The target is a xylose isomerase-like TIM barrel domain-containing protein from Haloferax sp. Atlit-12N.

Target sequence: MDTVVLPYLDAAHFDSAEAVTETAALVESVAVPLKDAGFDFCYHNHDHELTSVSGEYETALDLLAAELETVDLELDVGWVQAAGHDPVTFLERHADHIDLVHAKDIVTATRTPVEAGTGDVDFKAIEVAVRDAGCSWAIYEHDSPSDPLDSLSHGAGFLSAWKKR

Starting nanobody, numbered sequentially rather than by an antibody scheme: QVQLVESGGGLVQAGGSLRLSCAASGSDFIIFLDGWYRQAPGKQRELVATINLFDIINYADSVKGRFTISRDNAKNTVYLQMNSLKPEDTAVYYCRHTILQDDTLHLYWGQGTQVTVSS

Predicted complex (target, then binder):
Amino acid sequence: MDTVVLPYLDAAHFDSAEAVTETAALVESVAVPLKDAGFDFCYHNHDHELTSVSGEYETALDLLAAELETVDLELDVGWVQAAGHDPVTFLERHADHIDLVHAKDIVTATRTPVEAGTGDVDFKAIEVAVRDAGCSWAIYEHDSPSDPLDSLSHGAGFLSAWKKR
Amino acid sequence: QVQLVESGGGLVQAGGSLRLSCAASGSDFIIFLDGWYRQAPGKQRELVATINLFDIINYADSVKGRFTISRDNAKNTVYLQMNSLKPEDTAVYYCRHTILQDDTLHLYWGQGTQVTVSS
């Protein structure tokens, strides 16, 4: 079992509800053949996706989560909170689309990643919400994760080999 | 970064044909989706055709059967063959690609090329 994590979509993907819908369709179109080849496909959010869009959804990330079928969301609760949104409420809204919660701590006022337990994220509340949603979670101490890129590099190698065909 | 350069637009009589090209250049990138969009005066931009990394193709209903998207991976170039052109196909045509570079999936736009179909 291998998982491909898409770690970043640039801001243009979230400029409007139409852009988000087109992006969802794109990532789904790639995820289906990957799933047929034995790979799961996830998107890892940051904070810029929690921008406002028109329509019934509060943020572009809400709309993306609602539009995804095959692609799971790896939710980074620290970035949700840094963007001024409640990660517990977000997780509860989208539990069916979230397979993994990436729990990183952050000082909300400065948007600064910090060691777990030293920032503003309520990890006890997150643990309860994760358990209730039935999803997995991982706590990172600090720093940008180097090992998630190993998964992406493996998937990128598969994609590159396919492109060359 | 990646640059997209379109060519092949012009003036053509109704019923005629044009072939658009969009060449992508740069270093160390993977194209997830090659796309053609168009924007007629006073209208919103609309999708025309896409081809993804796995050669899955989509067309707008208005162009199905008349337009064909294809790709030459050795040249990083996508083509749009437009046959049986109608006056309502008059628009600026843009390539827009979704490209993975430096662990980020970017949207890149071409400059646009004018297609004018006279009756």

All structures and binding outcomes here are computed predictions, not measurements.

Let's talk about p.Asn52Gln, in the binder's CDR2. It is predicted to hurt binding. Asn52 hydrogen-bonds to target Ser29, including its backbone, whereas the glutamine variant cannot be placed reliably. Glutamine keeps the amide but adds a methylene, which may carry it past its partner. The starting design remains the running best.

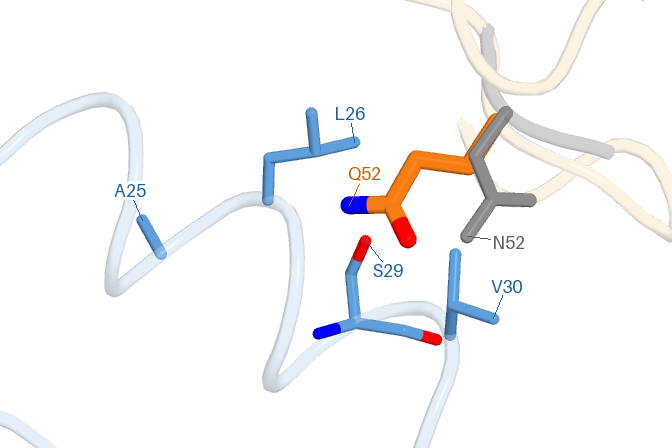
The p.Asn52Gln change laid onto the earlier pose, with the old side chain gray, the new one orange, and target Ala25, Leu26, Ser29 and Val30 blue. Throughout, dashed lines are the polar contacts of just the one model drawn; a bond that most other predictions lack is treated as absent in the text.

Introducing p.Thr104Gly in CDR3 is expected to raise binding. Threonine rests against target Tyr8, while glycine only grazes target Pro7, Tyr8 and Ser151. Binder Ile30 gains contact with target Leu149 and Lys163, and binder Leu100 with target Pro148, although binder Leu105 loses a backbone hydrogen bond to target His13. Removing the side chain may let the loop settle more comfortably. Gly104 is carried forward.

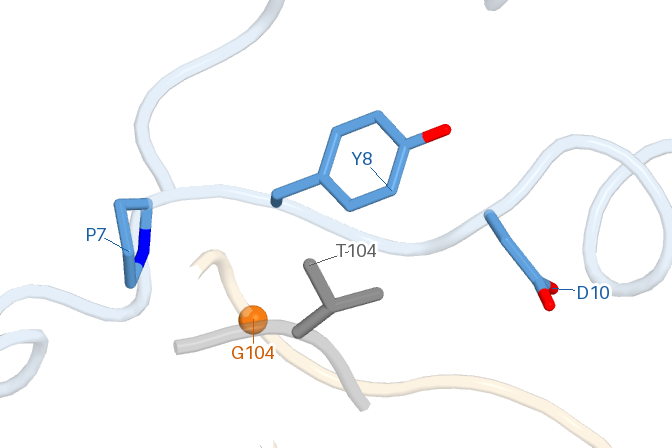
The p.Thr104Gly change beside target Pro7, Tyr8 and Asp10.

The p.Phe32Asp variant is one to drop, with much weaker predicted binding. In the running best, this CDR1 phenylalanine lies against Val30 on a target helix. With aspartate, no dependable pose emerges, plausibly because a charge is costly to bury against a nonpolar surface.

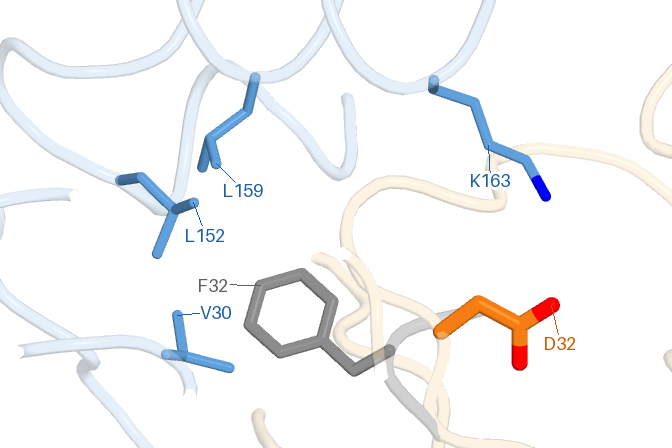
The p.Phe32Asp change laid onto the earlier pose, near target Val30, Leu152, Leu159 and Lys163.

On the matter of p.Ile30Leu + p.Leu100Glu, modelled binding suffers badly. Ile30 in CDR1 touches target Leu149 and Lys163, and Leu100 in CDR3 touches target Pro148, Leu149 and Leu152. The variant's placement is too uncertain to show new contacts. A carboxylate among nonpolar neighbours is a likely problem, but its effect cannot be separated from the altered branching at position 30.

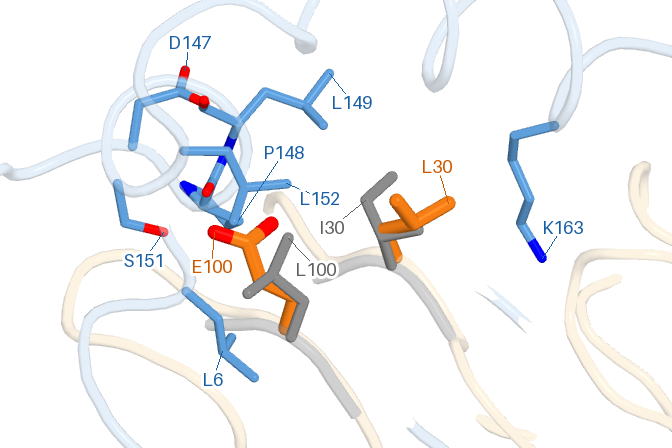
The p.Ile30Leu + p.Leu100Glu changes laid onto the earlier pose, near target Pro148, Leu149, Leu152 and Lys163.

Compared with the running best, p.Leu33Tyr + p.His106Tyr + p.Leu107Met is predicted to enhance affinity greatly. Each position keeps its partners: Tyr33 in CDR1 meets target Leu26, and in CDR3, Tyr106 meets target Tyr8 and Asp10. Binder Met107 covers target Ala12 and His13 and retains the backbone hydrogen bond to Asp10. Elsewhere, binder Asn52 gains a hydrogen bond to the target's Ser29 backbone and contact with Val30, and binder Ile56 reaches target Pro33. The new side chains may fill the same sites better, though none can be credited alone. All three are carried forward.

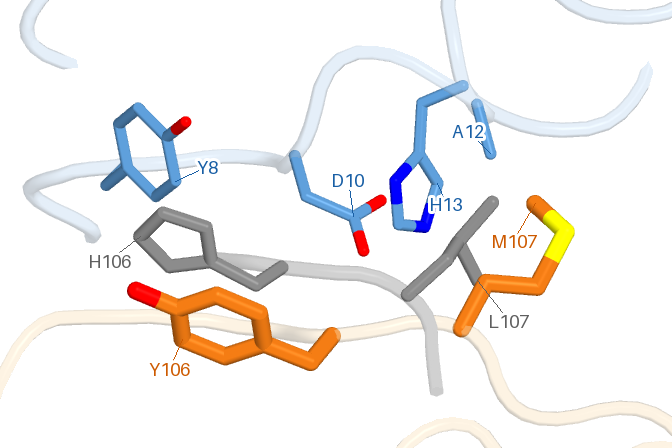
The p.His106Tyr + p.Leu107Met changes with target Tyr8, Asp10, Ala12 and His13.

Predicted affinity class for p.Phe32Ile + p.Leu53Ile: compromised. Binder position 32 keeps target Val30 but lets go of Leu26, and position 53 in CDR2 trades target Val30 and Trp162 for Leu159. New contacts from binder Asn73 and Asn76 to target Lys163 do not make up the difference. Thinner coverage of the helix bearing Leu26 and Val30 may explain the loss, and neither change is kept.

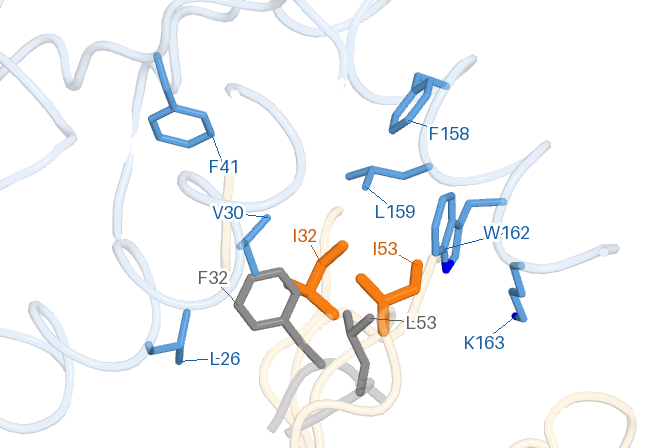
The p.Phe32Ile + p.Leu53Ile changes among target Leu26, Val30, Leu159 and Trp162.

Let's talk about p.Leu53Phe + p.Thr98His. The pair is predicted to help binding a great deal. Where binder Leu53 touches target Val30 and Trp162, phenylalanine spans Leu159, Trp162 and Lys163. In CDR3, Thr98 hardly reaches target His13 and Leu26, while histidine presses against both and hydrogen-bonds to His13. Binder Phe32 also gains target Phe41 and Leu159. Both larger side chains seem to fill unused space, although their separate shares are unknown. This variant becomes the running best.

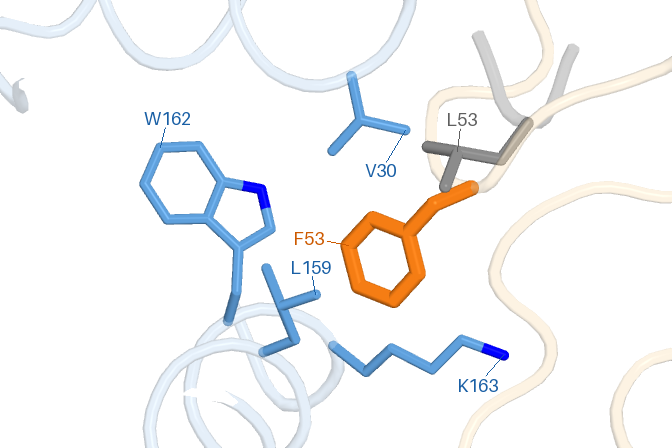
The p.Leu53Phe change with target Val30, Leu159, Trp162 and Lys163.

Introducing p.Leu105Asp is expected to lower binding sharply. This CDR3 leucine nestles against target Leu6 and Leu9 while its backbone pairs with those of target Tyr8 and Asp10. The aspartate variant has no trustworthy pose. Aspartate could in principle make the same backbone bonds, so the likelier cost is putting a charge beside the two leucines.

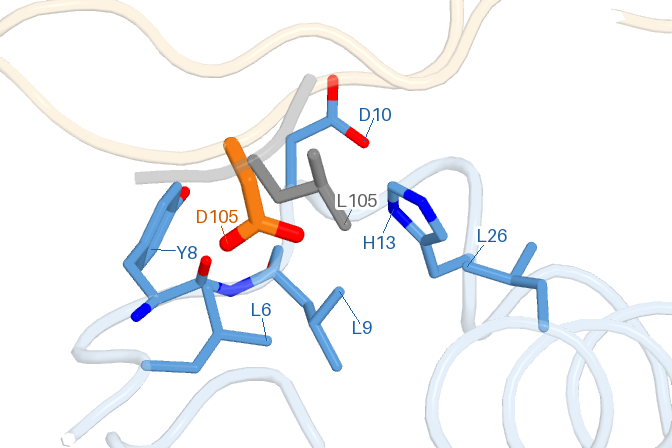
The p.Leu105Asp change laid onto the earlier pose, near target Leu6, Tyr8, Leu9 and Asp10.

The p.Phe53Trp + p.Phe54Tyr variant is dropped, as it is computed to bind far worse. Binder Trp53 keeps the phenylalanine's partners and adds target Pro33. Binder Phe54, however, sits firmly among target Val30, Pro33, Leu34 and Trp162, whereas tyrosine only skims that area. The bond from binder Asn52 to the target's Ser29 backbone also goes. Extra bulk, the new hydroxyl or both may unseat CDR2.

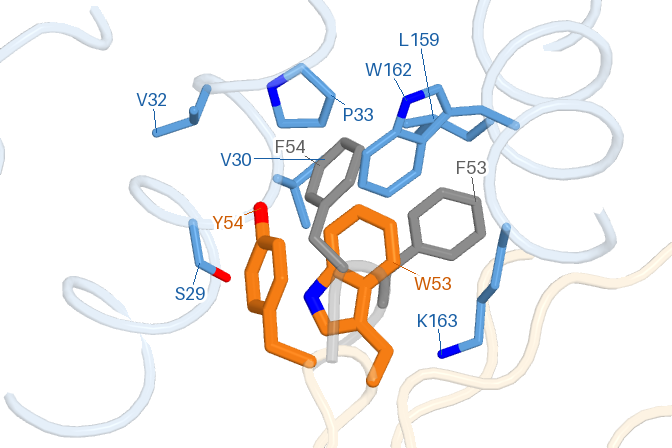
The p.Phe53Trp + p.Phe54Tyr changes near target Ser29, Val30, Pro33, Leu159 and Trp162.

On the matter of p.Gly104Ser, predicted binding suffers heavily. Serine leans on target Tyr8, which glycine only brushes, but binder Tyr106 loses its own contact with Tyr8, and binder Phe32 loses target Phe41. Threonine also fares worse than glycine here, suggesting that even a small side chain disturbs how CDR3 lies along the target. Gly104 stays.

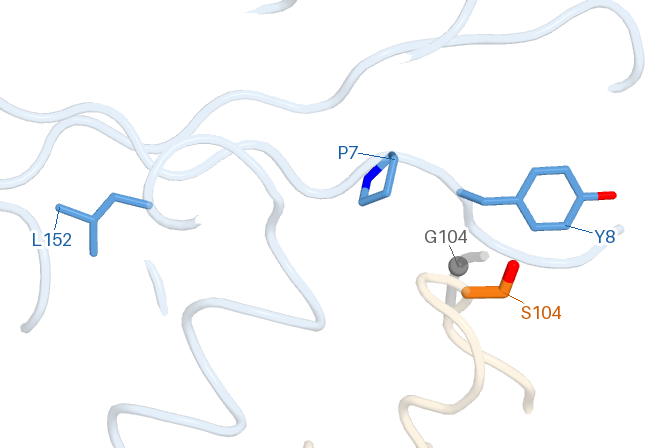
The p.Gly104Ser change with target Pro7, Tyr8 and Leu152.

Compared with the running best, p.His98Asn + p.Gly104Asp is predicted to reduce affinity severely. No reliable pose remains to compare with the hold of binder His98 on target His13 and Leu26. Asparagine may be too short to bridge them, and aspartate adds bulk and charge beside target Pro7 and Tyr8. Either could be responsible.

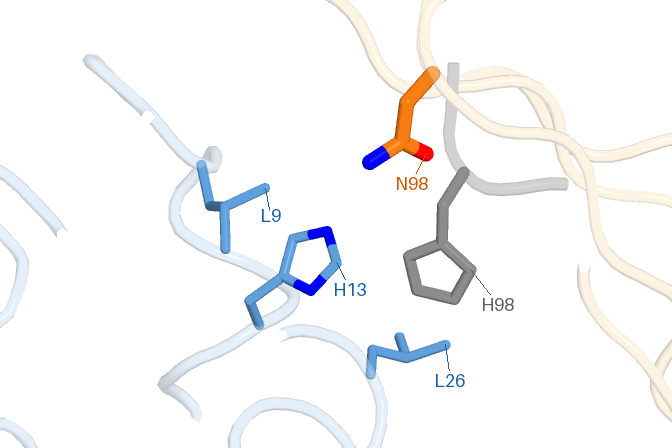
The p.His98Asn change with target Leu9, His13 and Leu26.

Predicted affinity class for p.Phe32Ile + p.His98Tyr: severely compromised. In the running best, Phe32 contacts target Leu26, Val30, Phe41 and Leu159, and binder His98 bonds to target His13. The variant cannot be positioned with confidence. Isoleucine probably covers less of the nonpolar patch, and tyrosine may be too long for the histidine's site, but neither effect is isolated.

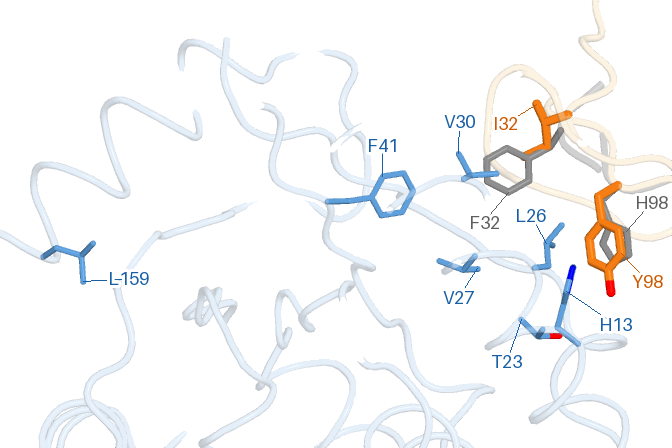
The p.Phe32Ile + p.His98Tyr changes among target His13, Leu26, Val30, Phe41 and Leu159.

Let's talk about p.Phe53Asp + p.Phe54Met. It hurts modelled binding substantially. The two binder phenylalanines together cover target Val30, Pro33, Leu34, Leu159, Trp162 and Lys163, while neither replacement keeps a consistent contact. The binder shifts, and its Phe32 comes away from target Phe41 and Leu159. This suggests that the aromatic pair helps fix the orientation of the whole nanobody.

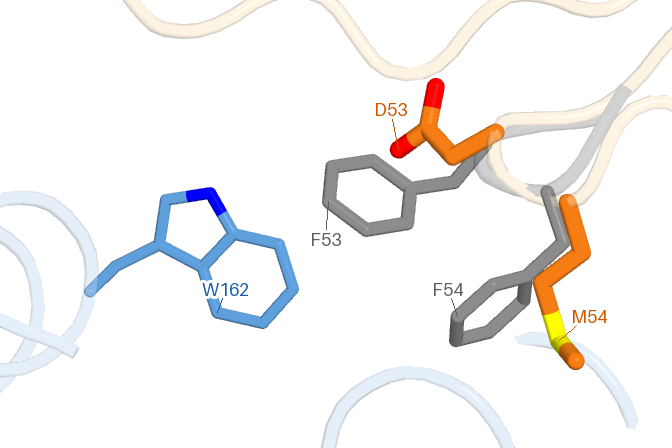
The p.Phe53Asp + p.Phe54Met changes near target Trp162, with the old binder laid onto the new pose.

Introducing p.Ile30Arg + p.Asp102Arg + p.Gly104Leu is expected to lower binding steeply. Beforehand, binder Ile30 rests on target Leu159 and Ser160, while in CDR3 Asp102 lightly touches target Ala156 and binder Gly104 skirts target Pro7 and Tyr8. Afterwards there is no credible pose. A penalty for leucine would fit the other results at position 104, though the two long, charged arginines may also contribute.

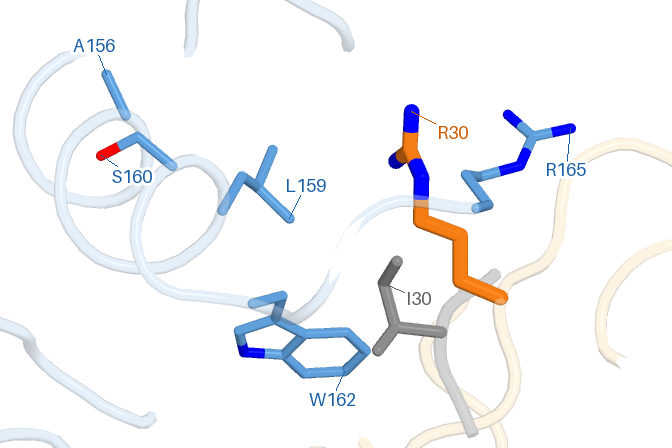
The p.Ile30Arg change near target Ala156, Leu159, Ser160, Trp162 and Arg165.

The p.His98Gln variant is set aside, with far weaker predicted binding. Glutamine keeps the hydrogen bond to target His13 but loses the close packing against His13 and Leu26. Because this change is made alone, it suggests that the hydrogen bond is not enough and that the fit of the flat imidazole ring matters.

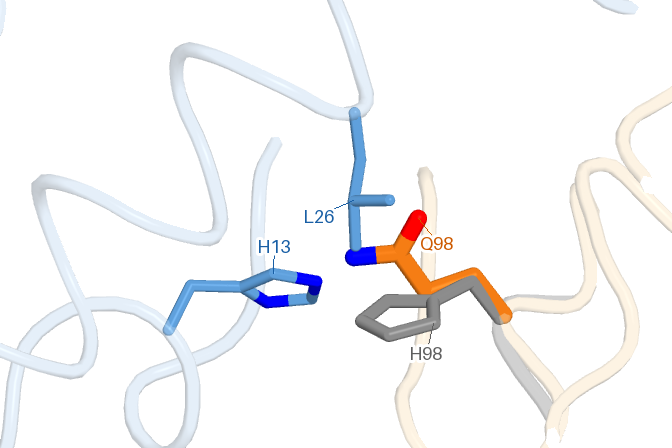
The p.His98Gln change with target His13 and Leu26.

On the matter of p.Leu105Val, computed binding suffers. Valine preserves the backbone bonds to target Tyr8 and Asp10 and the contact with Leu9, but no longer reaches Leu6. Binder Phe32 also loses target Phe41 and Leu159. The penalty is milder than with aspartate, consistent with a side chain that is suitably nonpolar but too short.

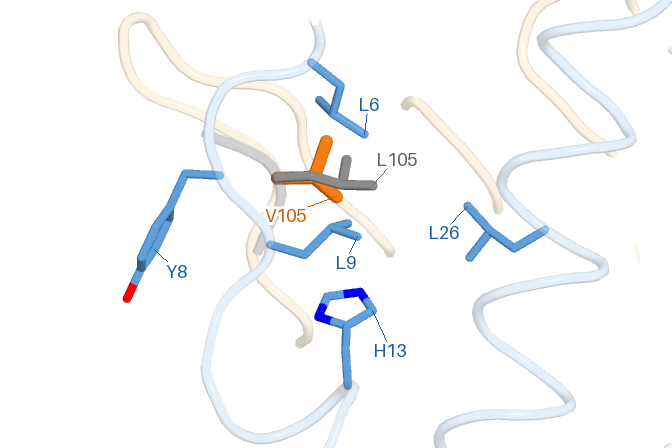
The p.Leu105Val change with target Leu6, Tyr8, Leu9, His13 and Leu26.

Compared with the running best, p.Ile30His + p.Leu105Ile is predicted to reduce affinity. Binder His30 gains a hydrogen bond to target Ser160 but gives up Leu159, while binder Ile105 keeps all of the leucine's partners. Elsewhere, binder Phe32 and Phe53 lose target Phe41 and Trp162 respectively, and binder Arg71 comes near the likewise positive target Lys163. Lost packing and repulsion may outweigh the new bond, though which change causes them is unclear.

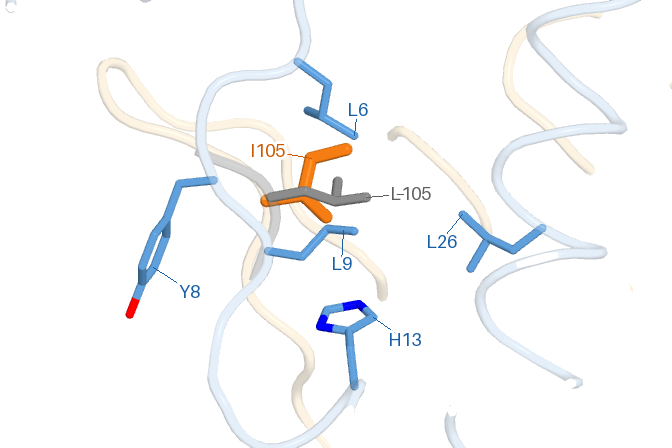
The p.Leu105Ile change with target Leu6, Tyr8, Leu9, His13 and Leu26.

Predicted affinity class for p.Ile30Asn + p.Phe32Leu + p.Met107Leu: heavily compromised. Binder Asn30 leaves target Leu159 and makes only glancing contact with Ser160 and Lys163. Binder Leu32 retains just target Val30 from the phenylalanine's broad patch, while binder Leu107 matches the methionine's contacts. The lost packing points toward CDR1, although a cost at position 107 cannot be excluded.

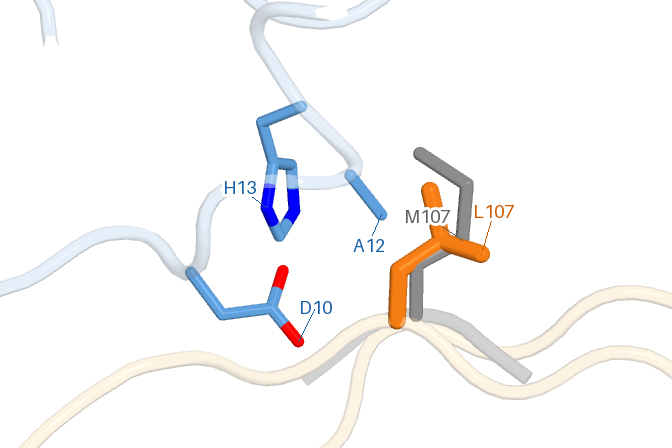
The p.Met107Leu change with target Asp10, Ala12 and His13.

The best design overall carries p.Leu33Tyr + p.Leu53Phe + p.Thr98His + p.Thr104Gly + p.His106Tyr + p.Leu107Met. Its interface is modelled with confidence, and it is predicted to bind far better than the starting nanobody.

Final sequence: QVQLVESGGGLVQAGGSLRLSCAASGSDFIIFYDGWYRQAPGKQRELVATINFFDIINYADSVKGRFTISRDNAKNTVYLQMNSLKPEDTAVYYCRHHILQDDGLYMYWGQGTQVTVSS

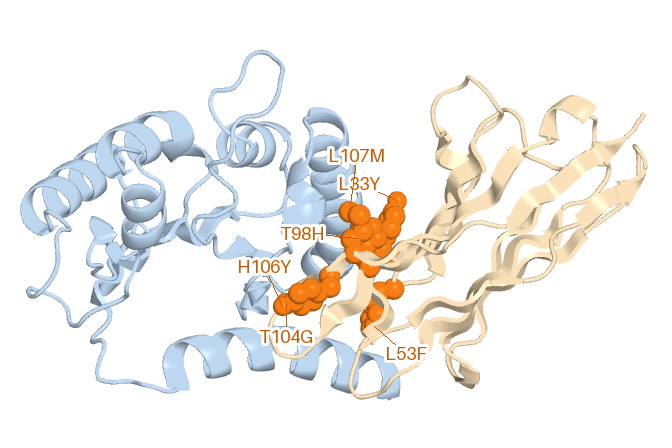
The whole final complex, with the target pale blue, the binder pale orange and side chains that differ from the start as orange spheres.

Against this target's helices, the predictions favor well-fitted nonpolar rings. Binder Phe32 covers target Leu26, Val30, Phe41 and Leu159, while binder Phe53 and Phe54 spread from target Val30, Pro33 and Leu34 across to Trp162 and Lys163. Binder Ile30 and Leu100 add nonpolar contact around target Leu159, and binder Tyr33 lies on target Leu26. Polar contacts border this patch: the short amide of binder Asn52 bonds to target Ser29, binder His98 combines ring packing with a hydrogen bond to target His13, and binder Arg96, never varied, forms a salt bridge with target Glu22.

Along the target's loop from Pro7 to Asp10, the predictions favor a CDR3 that makes backbone hydrogen bonds through positions 105 and 107, with glycine at 104 and leucine at 105. Binder Tyr106 and Met107 suit this stretch too, though their support comes jointly with Tyr33. The predictions disfavor charge at the nonpolar binder positions 32 and 105, a side chain at 104, a longer amide at 52 and loss of the ring at 98. Combinations that shrink Phe32 or replace the Phe53 and Phe54 pair, even with larger aromatics, are also best avoided.